The target, a HAD-IA family hydrolase from Bacillaceae, has the sequence: MNILWDFDGTLVDSYRLFVKLFKEVLQDDATEEEIFRHLKISFTHAFEYYGFSEELKEKFRYLEDELEPSEFIPFEDLEKVLELADQNFIVTHNSRKVVTDVLDHHGLKGQFTKIIGYEDEFPRKPDPSAYKHILKEYSIDVVVGDRELDLIPAKELGIATCSFQNDLIEGMDYYVHTYQELYDILKAKLRM

The starting design, a 64-residue minibinder, has the sequence: NPEIELEYYRLLRALRRELKRAADAGGDRERIREMRRAKRRLAKEGPNEEAIAELRRLIAEVRQ

Modelled complex:
Amino acid sequence: MNILWDFDGTLVDSYRLFVKLFKEVLQDDATEEEIFRHLKISFTHAFEYYGFSEELKEKFRYLEDELEPSEFIPFEDLEKVLELADQNFIVTHNSRKVVTDVLDHHGLKGQFTKIIGYEDEFPRKPDPSAYKHILKEYSIDVVVGDRELDLIPAKELGIATCSFQNDLIEGMDYYVHTYQELYDILKAKLRM
Amino acid sequence: NPEIELEYYRLLRALRRELKRAADAGGDRERIREMRRAKRRLAKEGPNEEAIAELRRLIAEVRQ
Repeated sequence: MNILWDFDGTLVDSYRLFVKLFKEVLQDDATEEEIFRHLKISFTHAFEYYGFSEELKEKFRYLEDELEPSEFIPFEDLEKVLELADQNFIVTHNSRKVVTDVLDHHGLKGQFTKIIGYEDEFPRKPDPSAYKHILKEYSIDVVVGDRELDLIPAKELGIATCSFQNDLIEGMDYYVHTYQELYDILKAKLRM
Repeated sequence: NPEIELEYYRLLRALRRELKRAADAGGDRERIREMRRAKRRLAKEGPNEEAIAELRRLIAEVRQ
């Protein structure tokens, strides 16, 4: 069984960090809950919605760059699911270098066969190009993501979909809130 | 001044990348530490012309 993962909000609970930084830069009455909702659509959407100037976007990116690998906390029970898979892949809008540093910090780097990030210059999700690149060499049995843009390309390619902590995405094969739930689903499939 | 603020944050991000590149390439560890300290001081100052000038000097030095 081979699994393709998003990174932020799927492998690591990074939106908690992003919301705090976004609120710090915005200096507005908006609540963290409101900001989170807009960030979960996309960063581009959130910047536009709150009317971020180019200097404010650059300040946010600076603050994001200053985050340490230790601040990106993996979700509970994630490692159990990674160990069920023969191969694990990452496709993210984040920096491949940042992702690699975070995984190294947590001792998880060896669990992943291929990591595609911003530096690899594929068209951004929901464009399927990065997924198709992996499919040239490997099969993918399930895609796990926290946003619709992660899962639409998988659905278009006929790959099983798992929405992580997002019940608002329609038409996915699995919806889980914990990795214990995903572990149980995948383990049952392997017995069949 | 939005132009100064934008340039200031662009230079902070650029200097971070250059120092990381130099460290990964096995550059002078003590000099890199000194420049990282300087970057942190300049980040606390906030946007201003003097900070921009100093950030540009540090970037030019790292690239040599």

The site is helical and largely acidic. Target residues E54, E55, E58, D65 and E66 are interspersed with the basic K59 and R61 and the more hydrophobic Y62 and L63, while E24, K97 and D101 join from elsewhere in the chain. All structures and binding outcomes described here are computed predictions, not measurements.

The first design makes E5→K in the binder's first helix, giving a predicted loss. The mutation reverses a charge, but neither sequence is placed reliably on the target, so contacts cannot explain the difference. The starting sequence remains the working design.

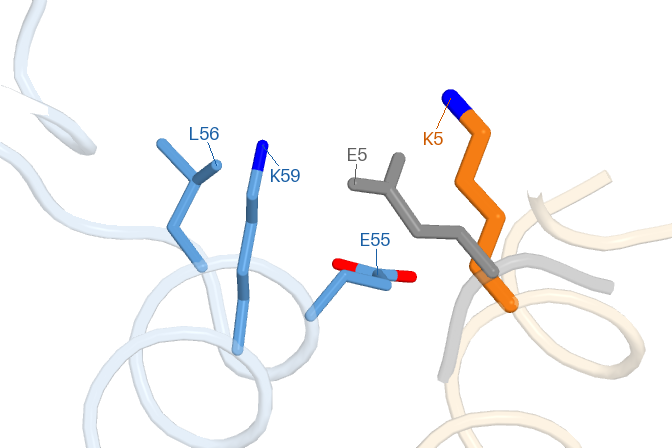
E5→K is shown near target E55, L56 and K59, with the old side chain gray, the new one orange and target residues blue. These views use one predicted model apiece and draw its polar contacts as dashes; the description keeps to bonds found in a majority of the models.

R10→K, in the same helix, brings a large predicted gain. The binder now adopts a well-defined pose, with K10 resting against target E58. Since both side chains are positive, lysine's slimmer tip may fit where arginine's broad guanidinium does not. This becomes the working design.

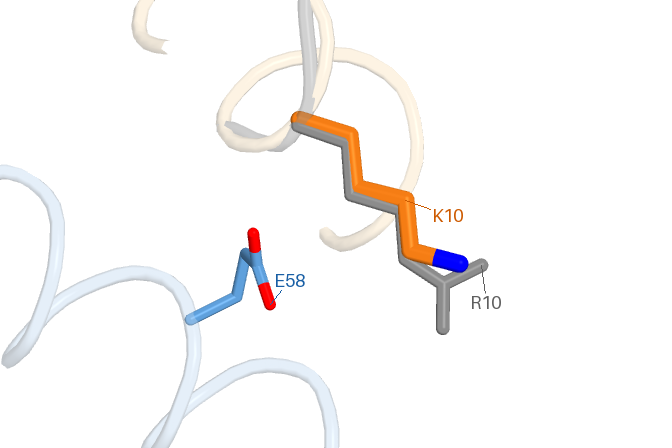
R10→K is shown beside target E58.

With E5→Y, the result is a large predicted loss. Binder E5 lies against target E55 despite their shared negative charge, yet a neutral aromatic ring in its place leaves the binder's position uncertain.

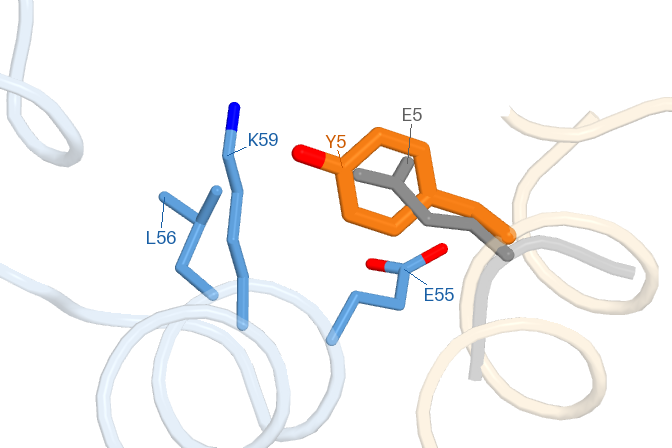
E5→Y is shown with target E55, L56 and K59.

In the binder's second helix, K39→E causes a large predicted loss. The lysine forms a salt bridge with target E66. Glutamate would turn that attraction into repulsion, which may be why no reliable pose remains.

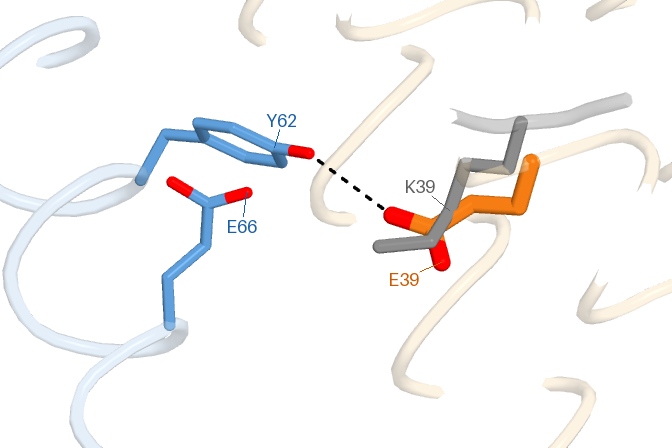
K39→E is shown with target Y62 and E66.

E5→R produces a large predicted loss. Arginine could in principle pair with target E55, but the complex becomes ill-defined. The contacts do not explain why glutamate fares better here than lysine, tyrosine or arginine.

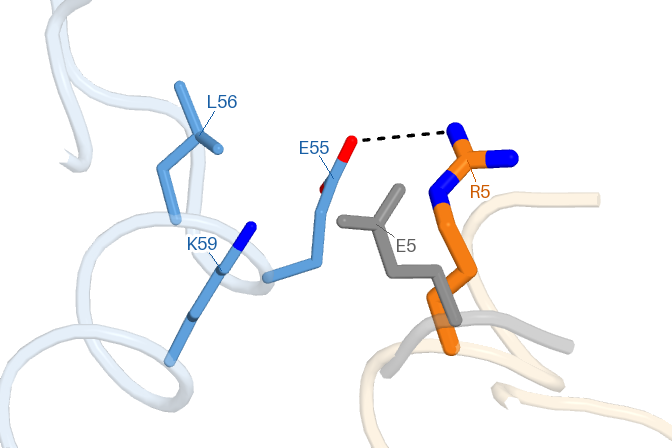
E5→R is shown near target E55, L56 and K59.

Near the binder's N terminus, P2→A gives a large predicted loss. Proline and alanine each only graze target E55, so the interface offers no clear cause.

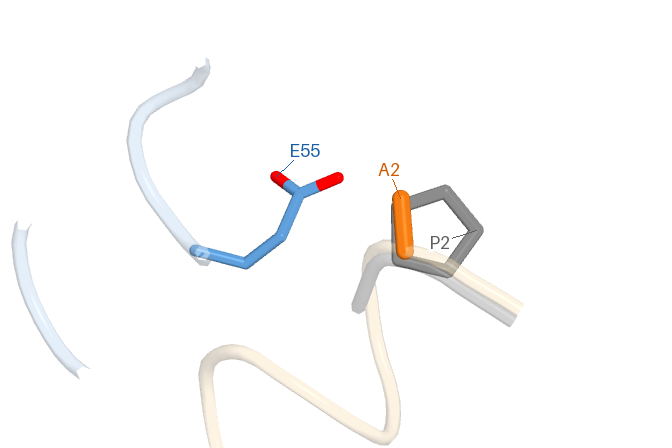
P2→A is shown beside target E55.

Combining P2→N, E5→K, Y9→Q and R13→D in the first helix leads to a large predicted loss. In the working design, Y9 lies across target E58, K59 and Y62, while binder R13 contacts target R61 and Y62 and forms salt bridges with E58 and D65. Losing the ring and putting an acid between two acids could each unsettle the pose, but their effects are not separated.

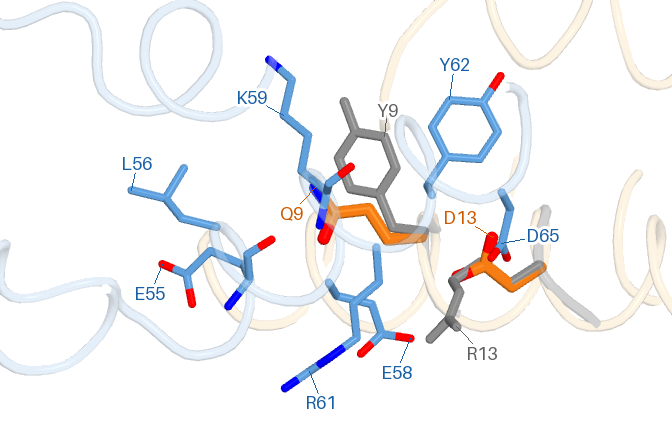
R13→D and Y9→Q are overlaid on the earlier pose, near target E58, K59, R61, Y62 and D65.

A large predicted loss follows K39→N. Neutral asparagine cannot keep the salt bridge to target E66, and the binder is no longer placed with confidence. Together with the glutamate result, this suggests that merely avoiding repulsion is not enough.

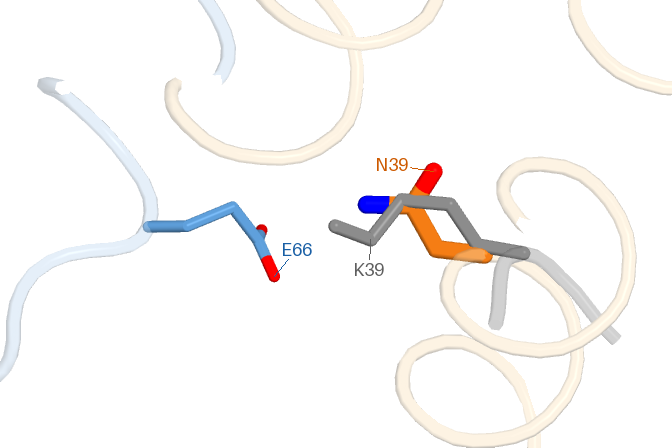
K39→N is shown beside target E66.

D24→R, late in the first helix, yields a predicted loss. The aspartate has no consistent partner at this stage, whereas arginine brings a positive charge close to target K97 and probably repels it.

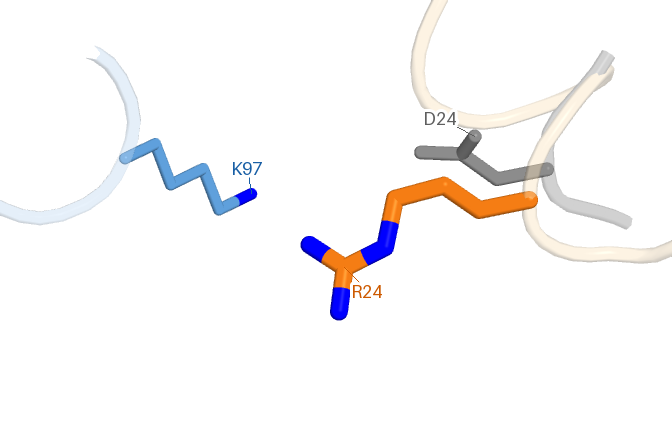
D24→R is shown beside target K97.

For Y9→R, the predicted loss is large. The tyrosine's contacts with target E58, K59 and Y62 give way to an uncertain pose. A flat ring seems to suit this patch better than a flexible cation, even with an acid nearby.

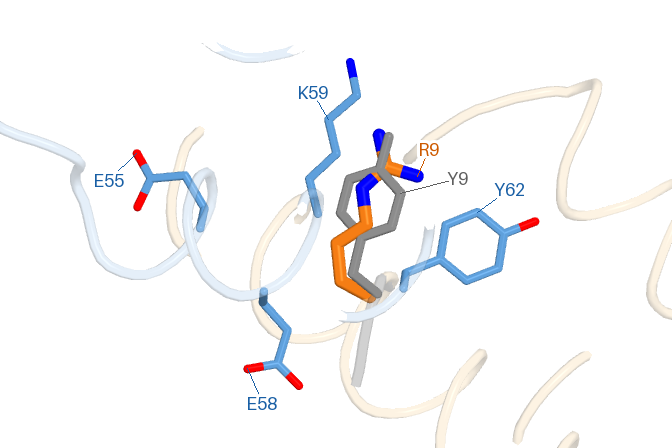
Y9→R is overlaid on the earlier pose, with target E55, E58, K59 and Y62.

K10→S results in a large predicted loss. Serine is probably too short to lean on target E58 as lysine does, and the pose becomes unreliable. Given that arginine also fares poorly, the position appears to need both reach and a narrow shape.

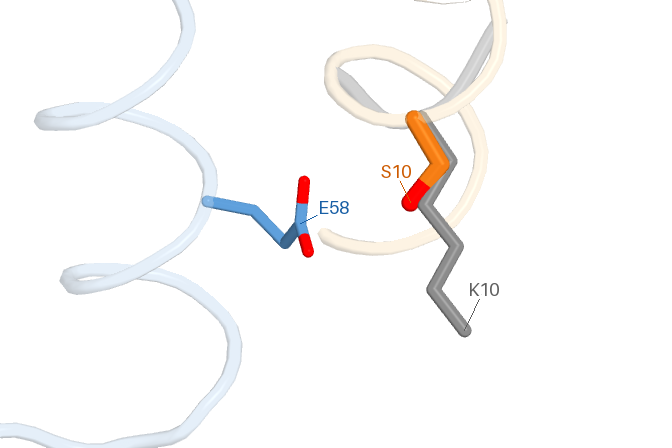
K10→S is shown beside target E58.

The first-helix mutation L12→V incurs a large predicted loss. Leucine sits against the ring of target Y62, while the valine design has no settled placement. Valine is shorter and, being β-branched, less suited to a helix, and either property could be responsible.

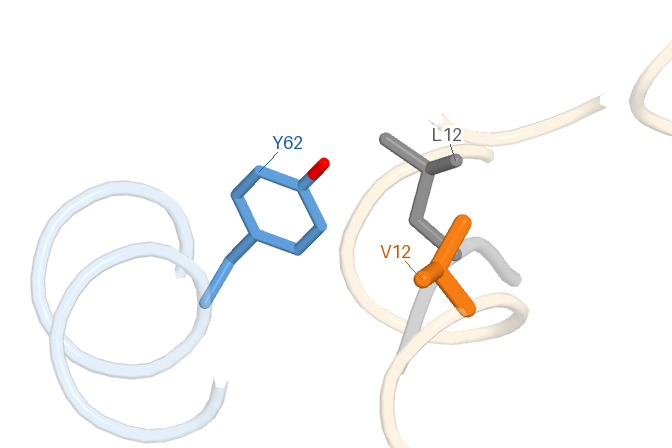
L12→V is shown beside target Y62.

Together, L6→I, K10→E, R13→K and K39→R give a large predicted loss. Binder L6 nestles among target E54, E55 and E58, so this design alters three side chains touching E58, as well as the bridge to target E66. No dependable pose emerges. The charge reversal at binder position 10 is a plausible cause, although the conservative mutations may also contribute.

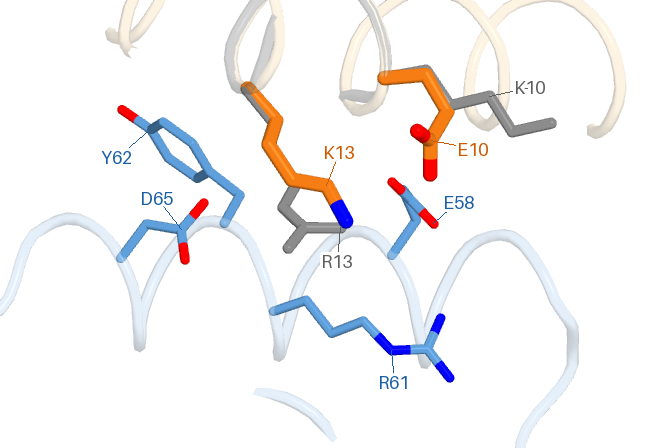
R13→K and K10→E are overlaid on the earlier pose, with target E58, R61, Y62 and D65.

L6→F on its own brings a large predicted loss. The rigid ring may be too bulky for the space leucine fills against target E54, E55 and E58, and the binder's placement becomes doubtful. The working design still carries only R10→K.

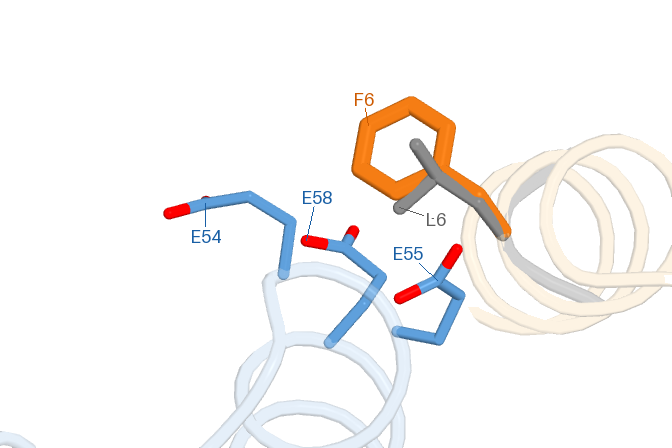
L6→F is shown with target E54, E55 and E58.

Combining P2→A, Y8→F, R16→H and R17→H in the first helix leads to a predicted gain. Like the arginine before it, binder H16 rests on target D65 and hydrogen-bonds to its backbone, but it exchanges a salt bridge with target E66 for close contact and a hydrogen bond. Binder A2 only brushes target E55, and positions 8 and 17 have no consistent partner before or after.

Elsewhere, binder K20 now touches target K97 and forms a salt bridge with D101, and binder A43 meets target Y62. This broader interface may underlie the gain, but no single mutation can be credited, and P2→A alone was unfavorable. All four pass into the working design.

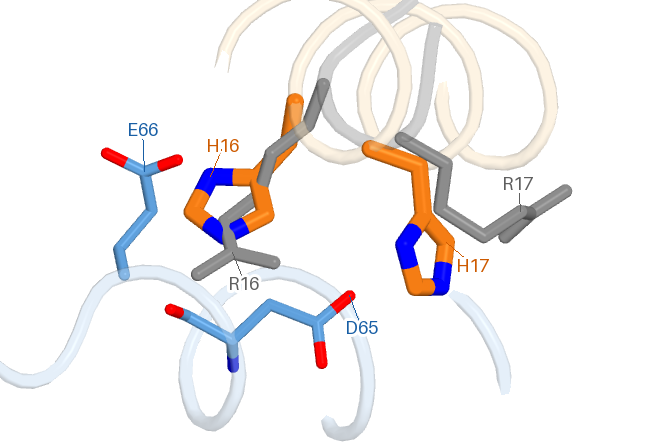
R16→H and R17→H are shown with target D65 and E66.

A design with A2→W, L6→Y, L12→N and K39→E shows a large predicted loss. It enlarges two side chains near target E55, makes a partner of target Y62 polar and reverses the charge facing target E66. The pose is no longer well defined. K39→E was damaging alone and might suffice, so little can be concluded about the others.

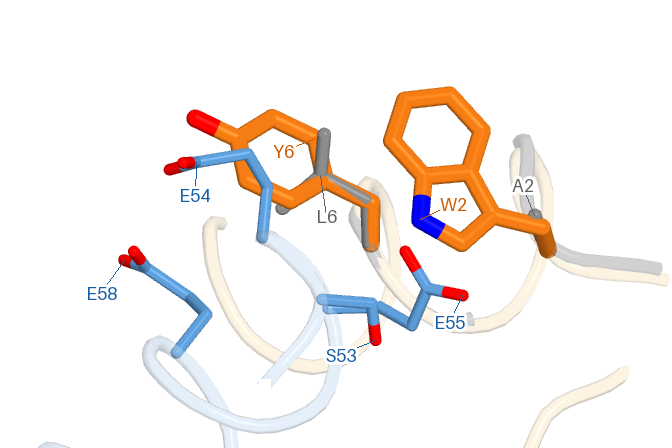
L6→Y and A2→W are overlaid on the earlier pose, with target S53, E54, E55 and E58.

A43→Y, in the second helix, produces a predicted gain. Alanine reaches only target Y62, whereas tyrosine spreads over target K59, Y62 and L63. The added coverage apparently outweighs the contacts that lapse, between binder Y9 and target Y62 and between binder K20 and target K97. The mutation joins the working design.

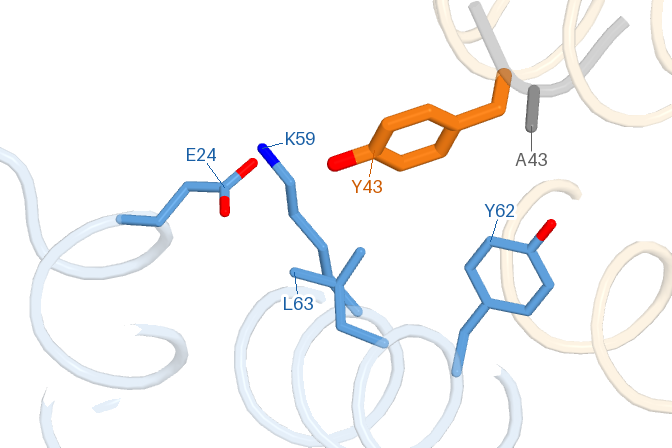
A43→Y is shown with target E24, K59, Y62 and L63.

With A2→L, L6→F, R13→K and Y43→N, there is a large predicted loss. The design removes the ring covering target K59, Y62 and L63, shortens the side chain bridging target E58 and D65, and repeats the unfavorable L6→F. Its placement is uncertain, and the loss cannot be assigned to one mutation.

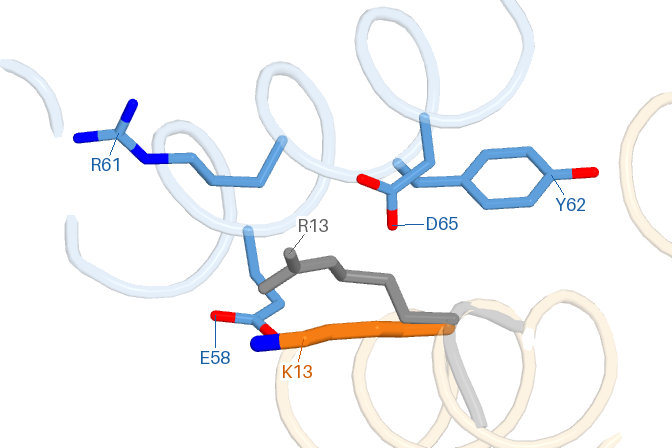
R13→K is overlaid on the earlier pose, with target E58, R61, Y62 and D65.

The best design overall carries P2→A, Y8→F, R10→K, R16→H, R17→H and A43→Y, a large predicted gain over the start. Its sequence is: NAEIELEFYKLLRALHHELKRAADAGGDRERIREMRRAKRRLYKEGPNEEAIAELRRLIAEVRQ

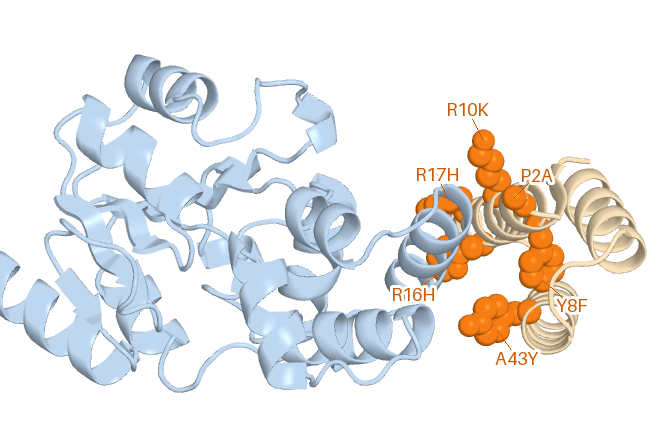
The final complex is shown with the target pale blue, the binder pale orange and side chains that differ from the start as orange spheres.

Against this target, the predictions favor a binder whose first helix fits closely along the acidic stretch. Leucine at binder position 6 lies among target E54, E55 and E58, tyrosine at 9 covers target E58 and K59, and a slender lysine at 10 rests on target E58. Around target Y62, they favor leucine at binder position 12 and, from the second helix, a large aromatic side chain at 43.

The favored polar contacts come from binder R13, bridging target E58 and D65, and binder K39, paired with target E66. In the final model, binder H16 hydrogen-bonds to target D65 and E66, and binder H17 to D65, while binder K20 and D24 form salt bridges with target D101 and K97, respectively. Positions 13, 16, 17 and 20 are never mutated alone, so their individual worth is less certain.

The predictions disfavor an aromatic ring at binder position 6, arginine at 9, 10 or 24, shorter side chains at 10 or 12, and removal of the positive charge at 39. They also favor keeping binder E5 despite its acidic neighbor. Although the site is largely negative, adding positive charge does not by itself improve predicted binding, and side-chain shape appears to matter as well.